The target is a DUF4252 domain-containing protein from Flavobacterium.

Target sequence: MKTLFSIVVSFLFLAAQELPDVRERYHSASKTKQNAEQFYQLVAKYNGDNKTVLAYKGAGISLKSKFEPDRKLKRDFFIEGVKLVENAVKKEPNNVEIRLIRLSIQENTPKLLKYKANIDEDKKVIVTAYEKQSGDLKEIIQRYVKQSKVFTDKEKQLILK

Starting minibinder sequence: MSEEEIEELIDELKEMIMALFLIADKLEEILEEKGGKISEEEREAIRAIIKALDELTRELKRILRRLIRELERRGGGSSYPFFFFFL

Computed backbone of the complex, before any changes:
Amino acid sequence: MKTLFSIVVSFLFLAAQELPDVRERYHSASKTKQNAEQFYQLVAKYNGDNKTVLAYKGAGISLKSKFEPDRKLKRDFFIEGVKLVENAVKKEPNNVEIRLIRLSIQENTPKLLKYKANIDEDKKVIVTAYEKQSGDLKEIIQRYVKQSKVFTDKEKQLILK
Amino acid sequence: MSEEEIEELIDELKEMIMALFLIADKLEEILEEKGGKISEEEREAIRAIIKALDELTRELKRILRRLIRELERRGGGSSYPFFFFFL
């Protein structure tokens, strides 16, 4: 009885920490295969209703394509991951974090893969809603914008002031 | 080479590697769908081309990684994006 209760409580605690850990690890997830696998492990089993976590799950699946040597699996991982991100955008179109996730994928994907159509749209949502976001999300947005090449100087001034 | 020139070359290499991926993928599709309609000699030639594309991709990825490291060395690692998908 006590052992089962401890297991349940431990599981609930881990679930409650998913989003802060996922946010922090996403920043460097693409740098190495180990980082991408560690990031994927945070989100792989998530099937709940938080669309932001589902978008990070989609990004994690998409990152598996980078380190996949088999061309067919590489393509399939990217498509599968992007479908989750697109569904999250459809369900919560005004969610700035989800738009930032899609922007980060589209900006950093080769042009020939033909997944760049929403960059301007996603930038507008992010810039327009930036001041209303929490301090934690503002920091994540600022960190991305500092290294991004798709934001104009004016947009950077508004966000990085 | 300037940091801007290195960044441009990195972007060009990414597109070249993506193009090689697309060509190899299409050639594999041809082998799978039309294997009985093309000669064994033609199938062997296609396999050789795929192998050559894979070898070239590996060499371009080596160059890409060196340029990324050089850019990180010059900028202290902070100026080049860590977000890098598919490739």

All structures and outcomes here are computed predictions, and none comes from an experiment.

## Mutant 1: F21M, F83K, F85I

The starting design serves as the reference. In its first helix, F21 lies against target R71 and K74. In its C-terminal tail, F83 touches target N108, while F85 nestles among S62, L63, I105 and N108. Together, the swaps F21M, F83K and F85I are predicted to impair binding.

M21 keeps the same partners and the K83 backbone hydrogen-bonds to target S30, but I85 loses its packing and a backbone hydrogen bond to N108. A poorly seated tail may be responsible, though no single swap can be blamed.

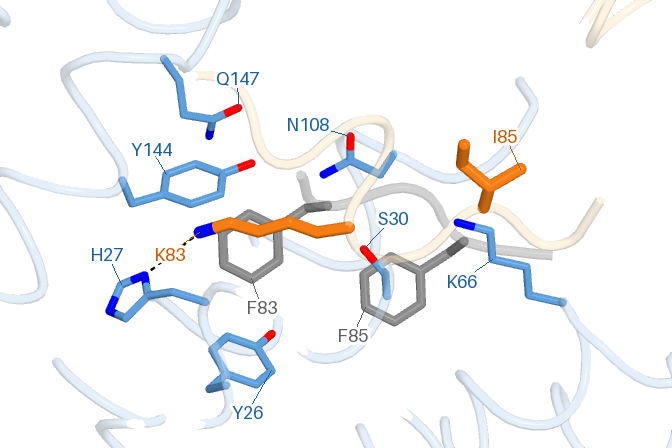
F85I and F83K near target S30, K66 and N108, with old side chains gray, new ones orange and target residues blue. Dashes in these pictures mark polar contacts in a single prediction; the discussion ignores those that don't recur across predictions.

## Mutant 2: F83K

Alone, F83K replaces the ring that touches target N108 with a flexible, charged side chain. Predicted binding is essentially unchanged. The lysine only grazes target S30 and N108, while binder F85 gains contact with Y26, which may compensate.

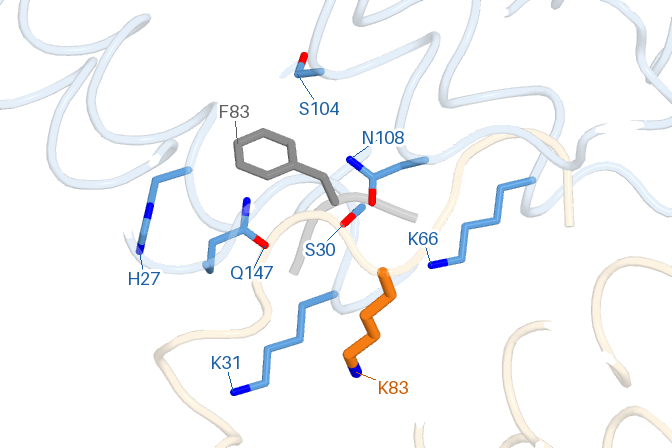
F83K with target S30, N108 and Q147.

## Mutant 3: M18V, F21M, L87V

Binder M18, in the first helix, covers a nonpolar target patch of P110, L112 and L113. F21 meets target R71 and K74, and the terminal L87 rests on P110. With M18V, F21M and L87V, binding is expected to stay about the same. All three replacements keep those partners, suggesting that other nonpolar shapes can serve here.

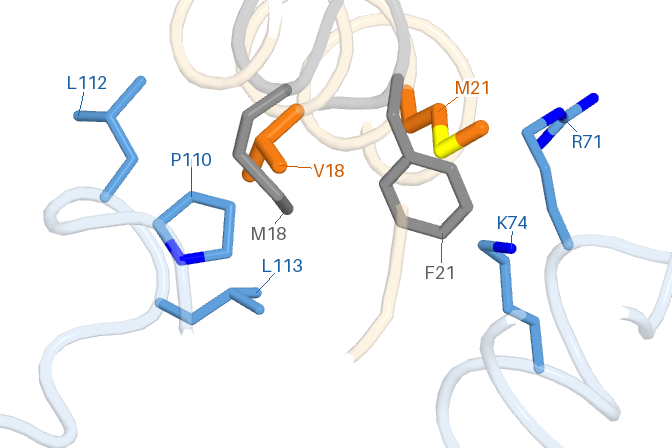
M18V and F21M with target R71, K74, P110, L112 and L113.

## Mutant 4: F85I

F85I puts a branched aliphatic group in place of the ring among target S62, L63, I105 and N108. The mutant is predicted to bind much like the reference. I85 contacts target L63, F78, I105 and N108 and, unlike in mutant 1, retains the backbone bond to N108. Aromaticity seems dispensable provided the residue stays seated.

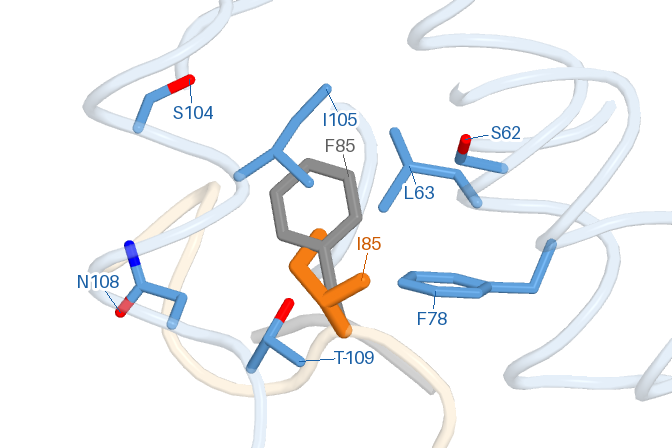
F85I among target L63, F78, I105 and N108.

## Mutant 5: E15Q, F21Q, F84L

In the first helix, E15 lies against target P110 and K111 and hydrogen-bonds to the backbone of K111 and L112. F21 covers target R71 and K74, while tail residue F84 holds K66 through packing and a backbone bond. Combining E15Q, F21Q and F84L is expected to give a weaker binder.

Q15 keeps only its contact with target K111, and Q21 scarcely reaches its partners. L84 still touches target K66, but its backbone bonds to S30. Reduced contact along the helix is a plausible cause.

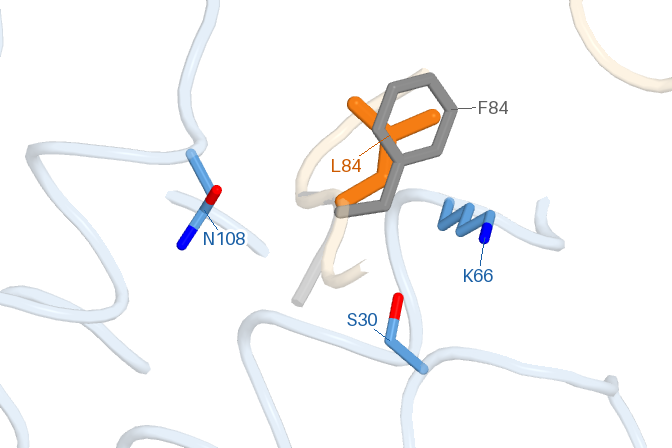
F84L with target S30, K66 and N108.

## Mutant 6: D25S

D25S removes a first-helix carboxylate that forms a salt bridge with target R75. The swap has little predicted effect on binding. Serine merely brushes target R71, so the lost bridge probably contributes little, as is common for charge pairs that compete with water.

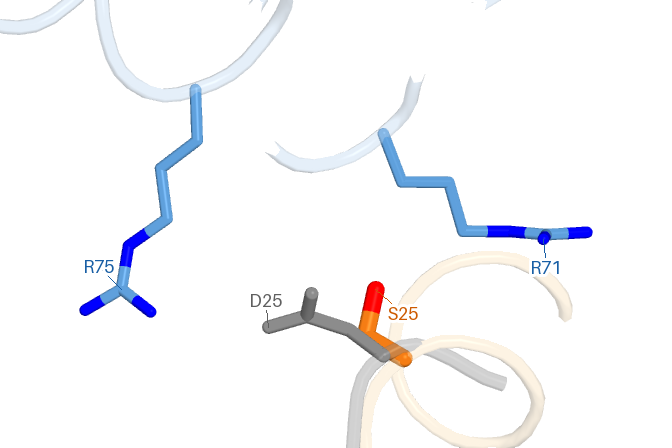
D25S beside target R71 and R75.

## Mutant 7: L22I, A24W, F86W

In the first helix, L22 skims target L112 and A24 touches R71. Tail residue F86 fits among target S65, K74, F78 and L113, its backbone bonded to K74. The swaps L22I, A24W and F86W are predicted to impair binding.

I22 remains peripheral, and W24 spans target R71 and K72. W86 reaches target R75 and P110 but loses the K74 bond. The binder also loses the F85 backbone bond to N108, the E28 bridge to R71 and the L87 contact with P110. The bulky indoles may displace their neighbours.

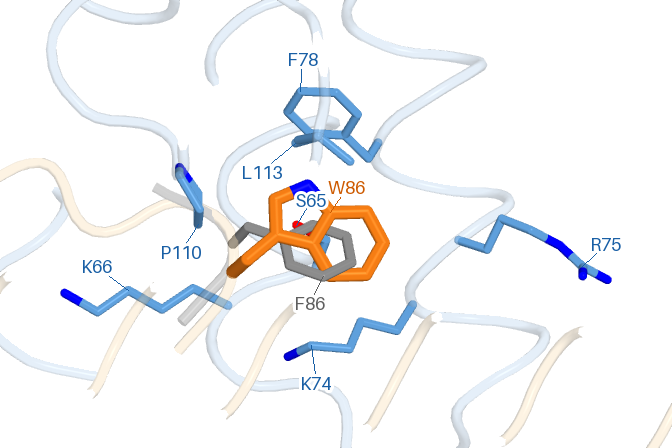
F86W among target K74, R75, F78, P110 and L113.

## Mutant 8: A24L, E28M, F84Y

A24L and E28M alter two binder residues that meet target R71, by packing and by a salt bridge respectively, while F84Y adds a hydroxyl to the ring on target K66. This mutant is expected to be a weaker binder. L24 and Y84 preserve their packing, but the salt bridge and the backbone bond to K66 disappear. Either polar loss could contribute.

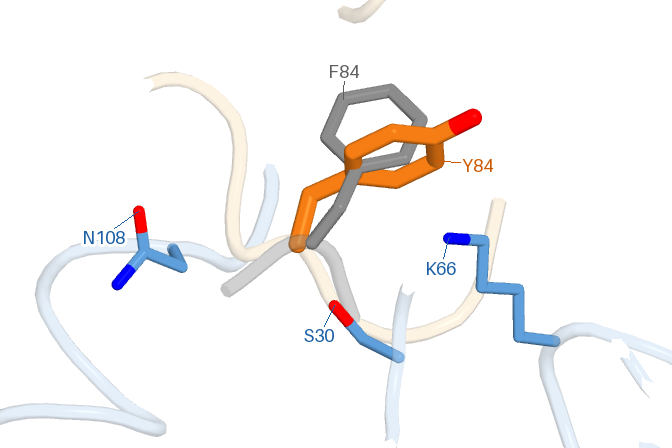
F84Y near target S30, K66 and N108.

## Mutant 9: E15V, A19L, F84M

Binder E15 bonds to the target backbone at K111 and L112, nearby A19 hardly reaches L112, and F84 lies on K66. Introducing E15V, A19L and F84M leaves predicted binding about level.

V15 has no lasting contact, but L19 now sits against target L112, M84 stays on K66, and binder F86 gains P110. New nonpolar contacts may offset the lost hydrogen bonds.

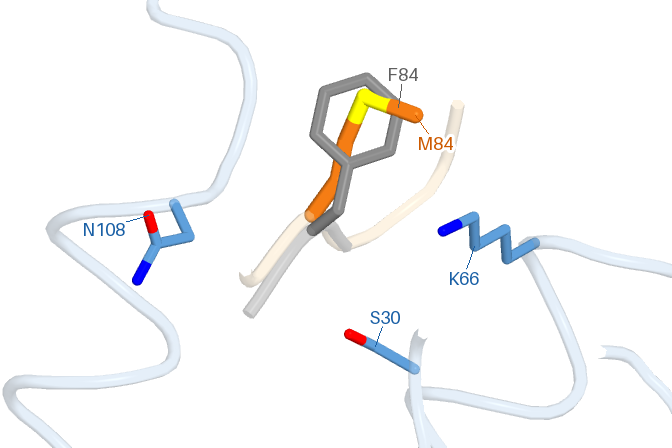
F84M with target S30, K66 and N108.

## Mutant 10: E7Y, I50V, F82L

Early in the first helix, E7 pairs with target K149. I50, in the second helix, grazes target R71, and the F82 backbone in the tail bonds to S30. No appreciable change in binding is predicted for E7Y, I50V and F82L together.

Y7 leans on target K149, perhaps standing in for the salt bridge. V50 stays marginal, and L82 only brushes target S30.

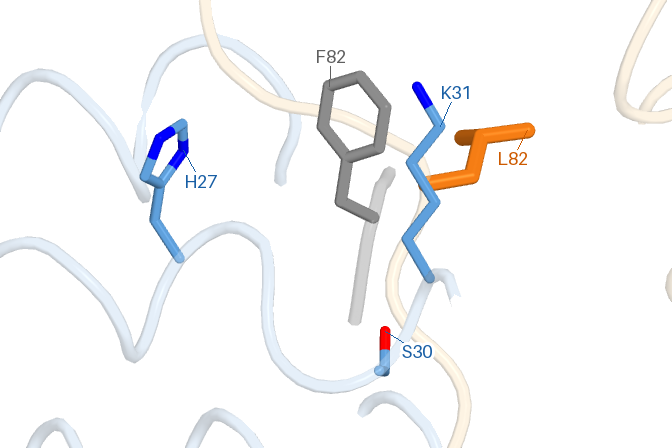
F82L beside target H27, S30 and K31.

## Mutant 11: F84S

F84S puts a small polar residue where the tail packs against target K66 and bonds to it through the backbone. The swap is predicted to improve binding, and this mutant becomes the reference.

S84 still touches target K66, its backbone now bonds to S30, and binder F85 adds contacts with Y26 and S104. A small side chain may let the tail settle more closely. The S30 bond is no guarantee, since L84 also makes it in mutant 5.

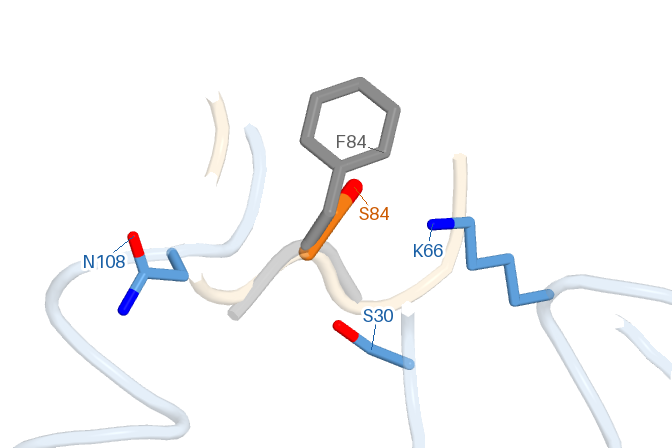
F84S with target S30, K66 and N108.

## Mutant 12: F21E, F83Q, L87Q

In the new reference, F83 is surrounded by target Y26, H27, S104, N108, Y144 and Q147. F21 remains on target R71 and K74, and L87 on P110. Making all three polar with F21E, F83Q and L87Q is expected to give a much weaker binder.

E21 keeps only target R71, Q83 and Q87 both turn to K66, and binder S84 loses its hold on S30 and K66. Removing so much nonpolar surface probably rearranges the tail.

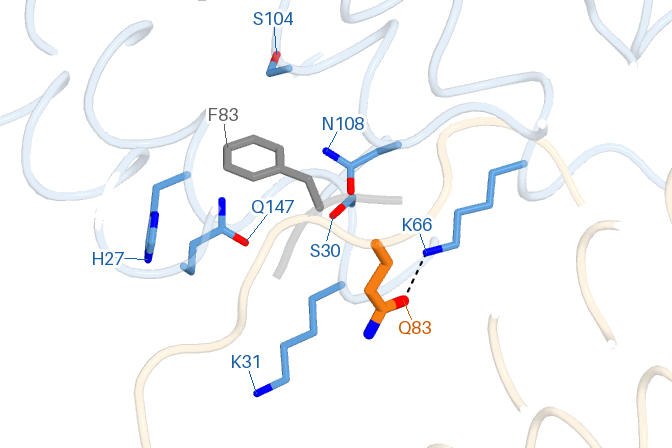
F83Q with target H27, K66, S104, N108 and Q147.

## Mutant 13: M18V, D25L, P81E

Binder M18 covers target P110, L112 and L113, D25 pairs with R75, and tail residue P81 now has no stable partner. The combination M18V, D25L and P81E is expected to be a stronger binder, and all three swaps join F84S in the reference.

V18 covers the same patch and E81 stays free. L25 lies along target R71, K72 and R75, while binder E29 takes over the R75 bridge. Leucine plausibly helps by covering the hydrocarbon stems of these basic residues, although its effect is not isolated.

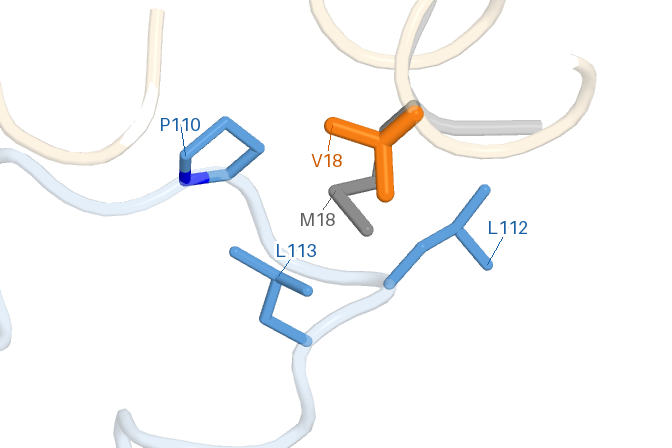
M18V against target P110, L112 and L113.

## Mutant 14: F86Q

F86Q substitutes an amide for the ring held by target K74, F78 and L113. It is predicted to impair binding. Q86 touches target F78 and hydrogen-bonds to T109 but leaves K74 and L113, and binder F85 loses its backbone bond to N108. The new polar bond apparently cannot replace the ring's packing.

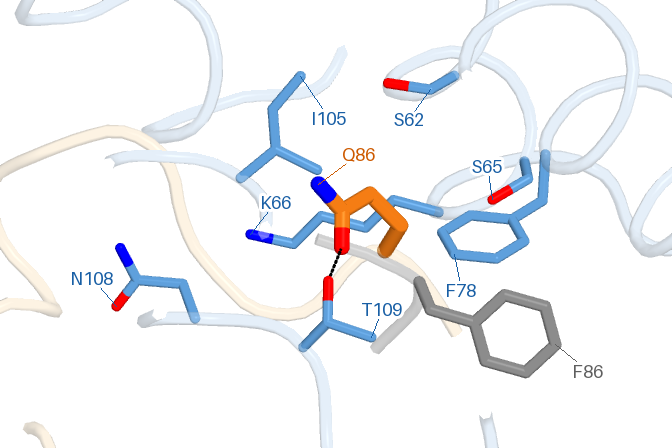
F86Q near target F78, N108 and T109.

## Mutant 15: L87V

L87V shortens the binder's terminal side chain, which rests on target P110. Expected binding hardly moves. Valine only skims target K66 and P110, and binder S84 loses a hydrogen bond to K66, suggesting that close packing at the tail's tip matters little.

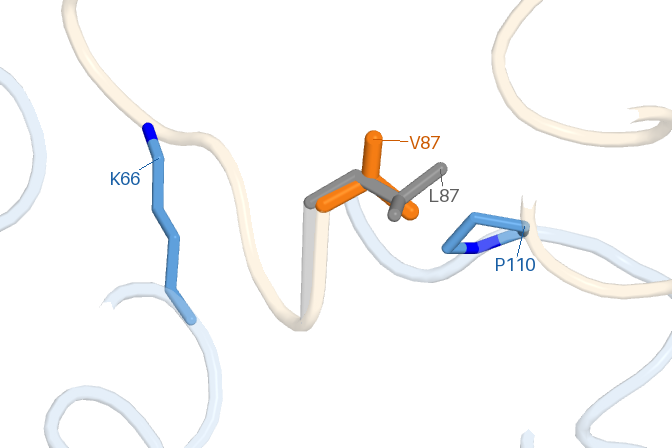
L87V with target K66 and P110.

## Mutant 16: E15N

E15N places a shorter, neutral residue where the binder touches target P110 and K111 and bonds to the backbone of K111 and L112. The mutant is predicted to bind about as well as the reference. N15 keeps both bonds and lies against target L112, so these interactions appear not to need a negative charge.

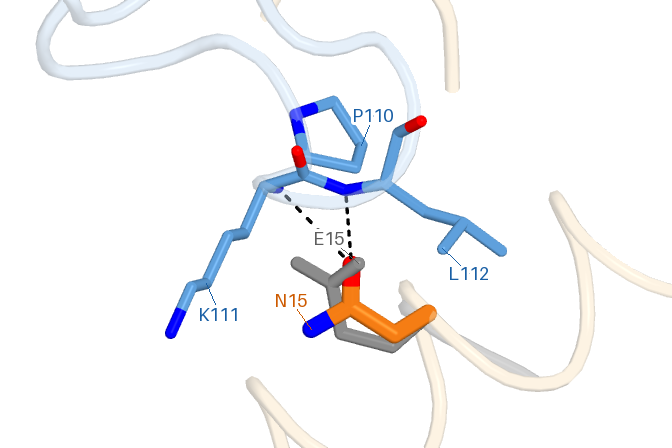
E15N beside target P110, K111 and L112.

## Mutant 17: E28D, E29D, F85I

E28D and E29D shorten the binder acids paired with target R71 and R75, while F85I replaces the ring among target Y26, S62, L63, I105 and N108. Predicted binding stays roughly the same.

D28 keeps its bridge and D29 loses contact. I85 sits much as in mutant 4, still bonded to target N108. The R75 bridge again looks expendable.

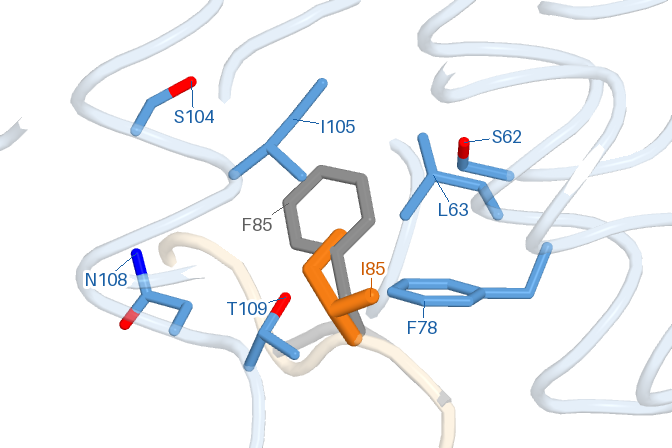
F85I among target L63, F78, I105, N108 and T109.

## Mutant 18: E7Y, Y80Q, F86K

Binder E7 and tail residue Y80 engage target K149 through a salt bridge and a hydrogen bond, while F86 lies among K74, F78 and L113. Together, E7Y, Y80Q and F86K are predicted to impair binding severely.

The binder shifts on the target. Y7 touches target K149, Q80 meets Q147, and K86 moves to S62, L63, S65 and K66, while neighbouring tail residues lose contacts. Lysine probably suits neither the nonpolar site nor the adjacent target K74, though the other swaps may contribute.

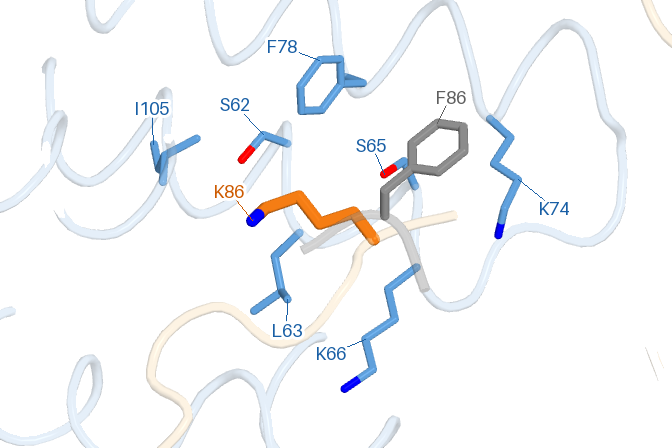
F86K with target S62, L63, S65, K66, K74 and F78.

## What the target favors

The best design overall is mutant 13, which carries M18V, D25L, P81E and F84S and is expected to be a stronger binder than the starting design.

Final sequence: MSEEEIEELIDELKEMIVALFLIALKLEEILEEKGGKISEEEREAIRAIIKALDELTRELKRILRRLIRELERRGGGSSYEFFSFFL

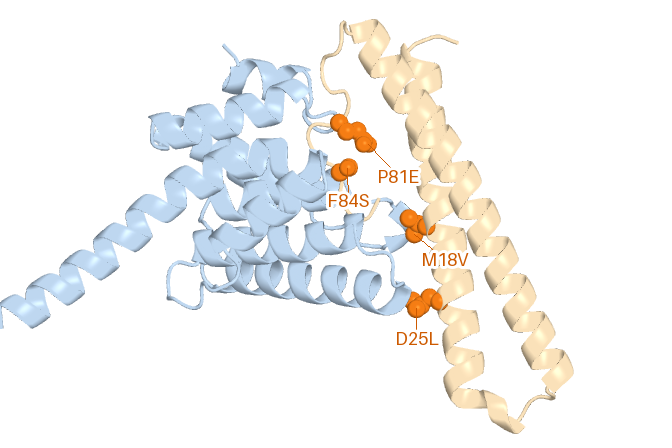
The final complex, with the target pale blue, the binder pale orange and the side chains that differ from the start as orange spheres.

The predictions favor a closely seated tail with nonpolar anchors. Phenylalanine is preferred at binder position 86, against target K74, F78 and L113. Position 85 accepts phenylalanine or isoleucine when its backbone bond to target N108 survives, and position 84 does better with serine than phenylalanine. Binder F83 packs broadly once S84 is present, although lysine is tolerated there in the starting design.

Along the first helix, the predictions favor nonpolar residues at 18, facing target P110, L112 and L113, and at 21 and 25, along the basic stretch from R71 to R75. An acid at 28 complements target R71, and glutamate or asparagine at 15 can bond to the target backbone.

They argue against polar or charged residues at 86 and, less certainly because the swaps come in groups, against tryptophans at 24 and 86, removing the acid at 28, or making 21, 83 and 87 polar together.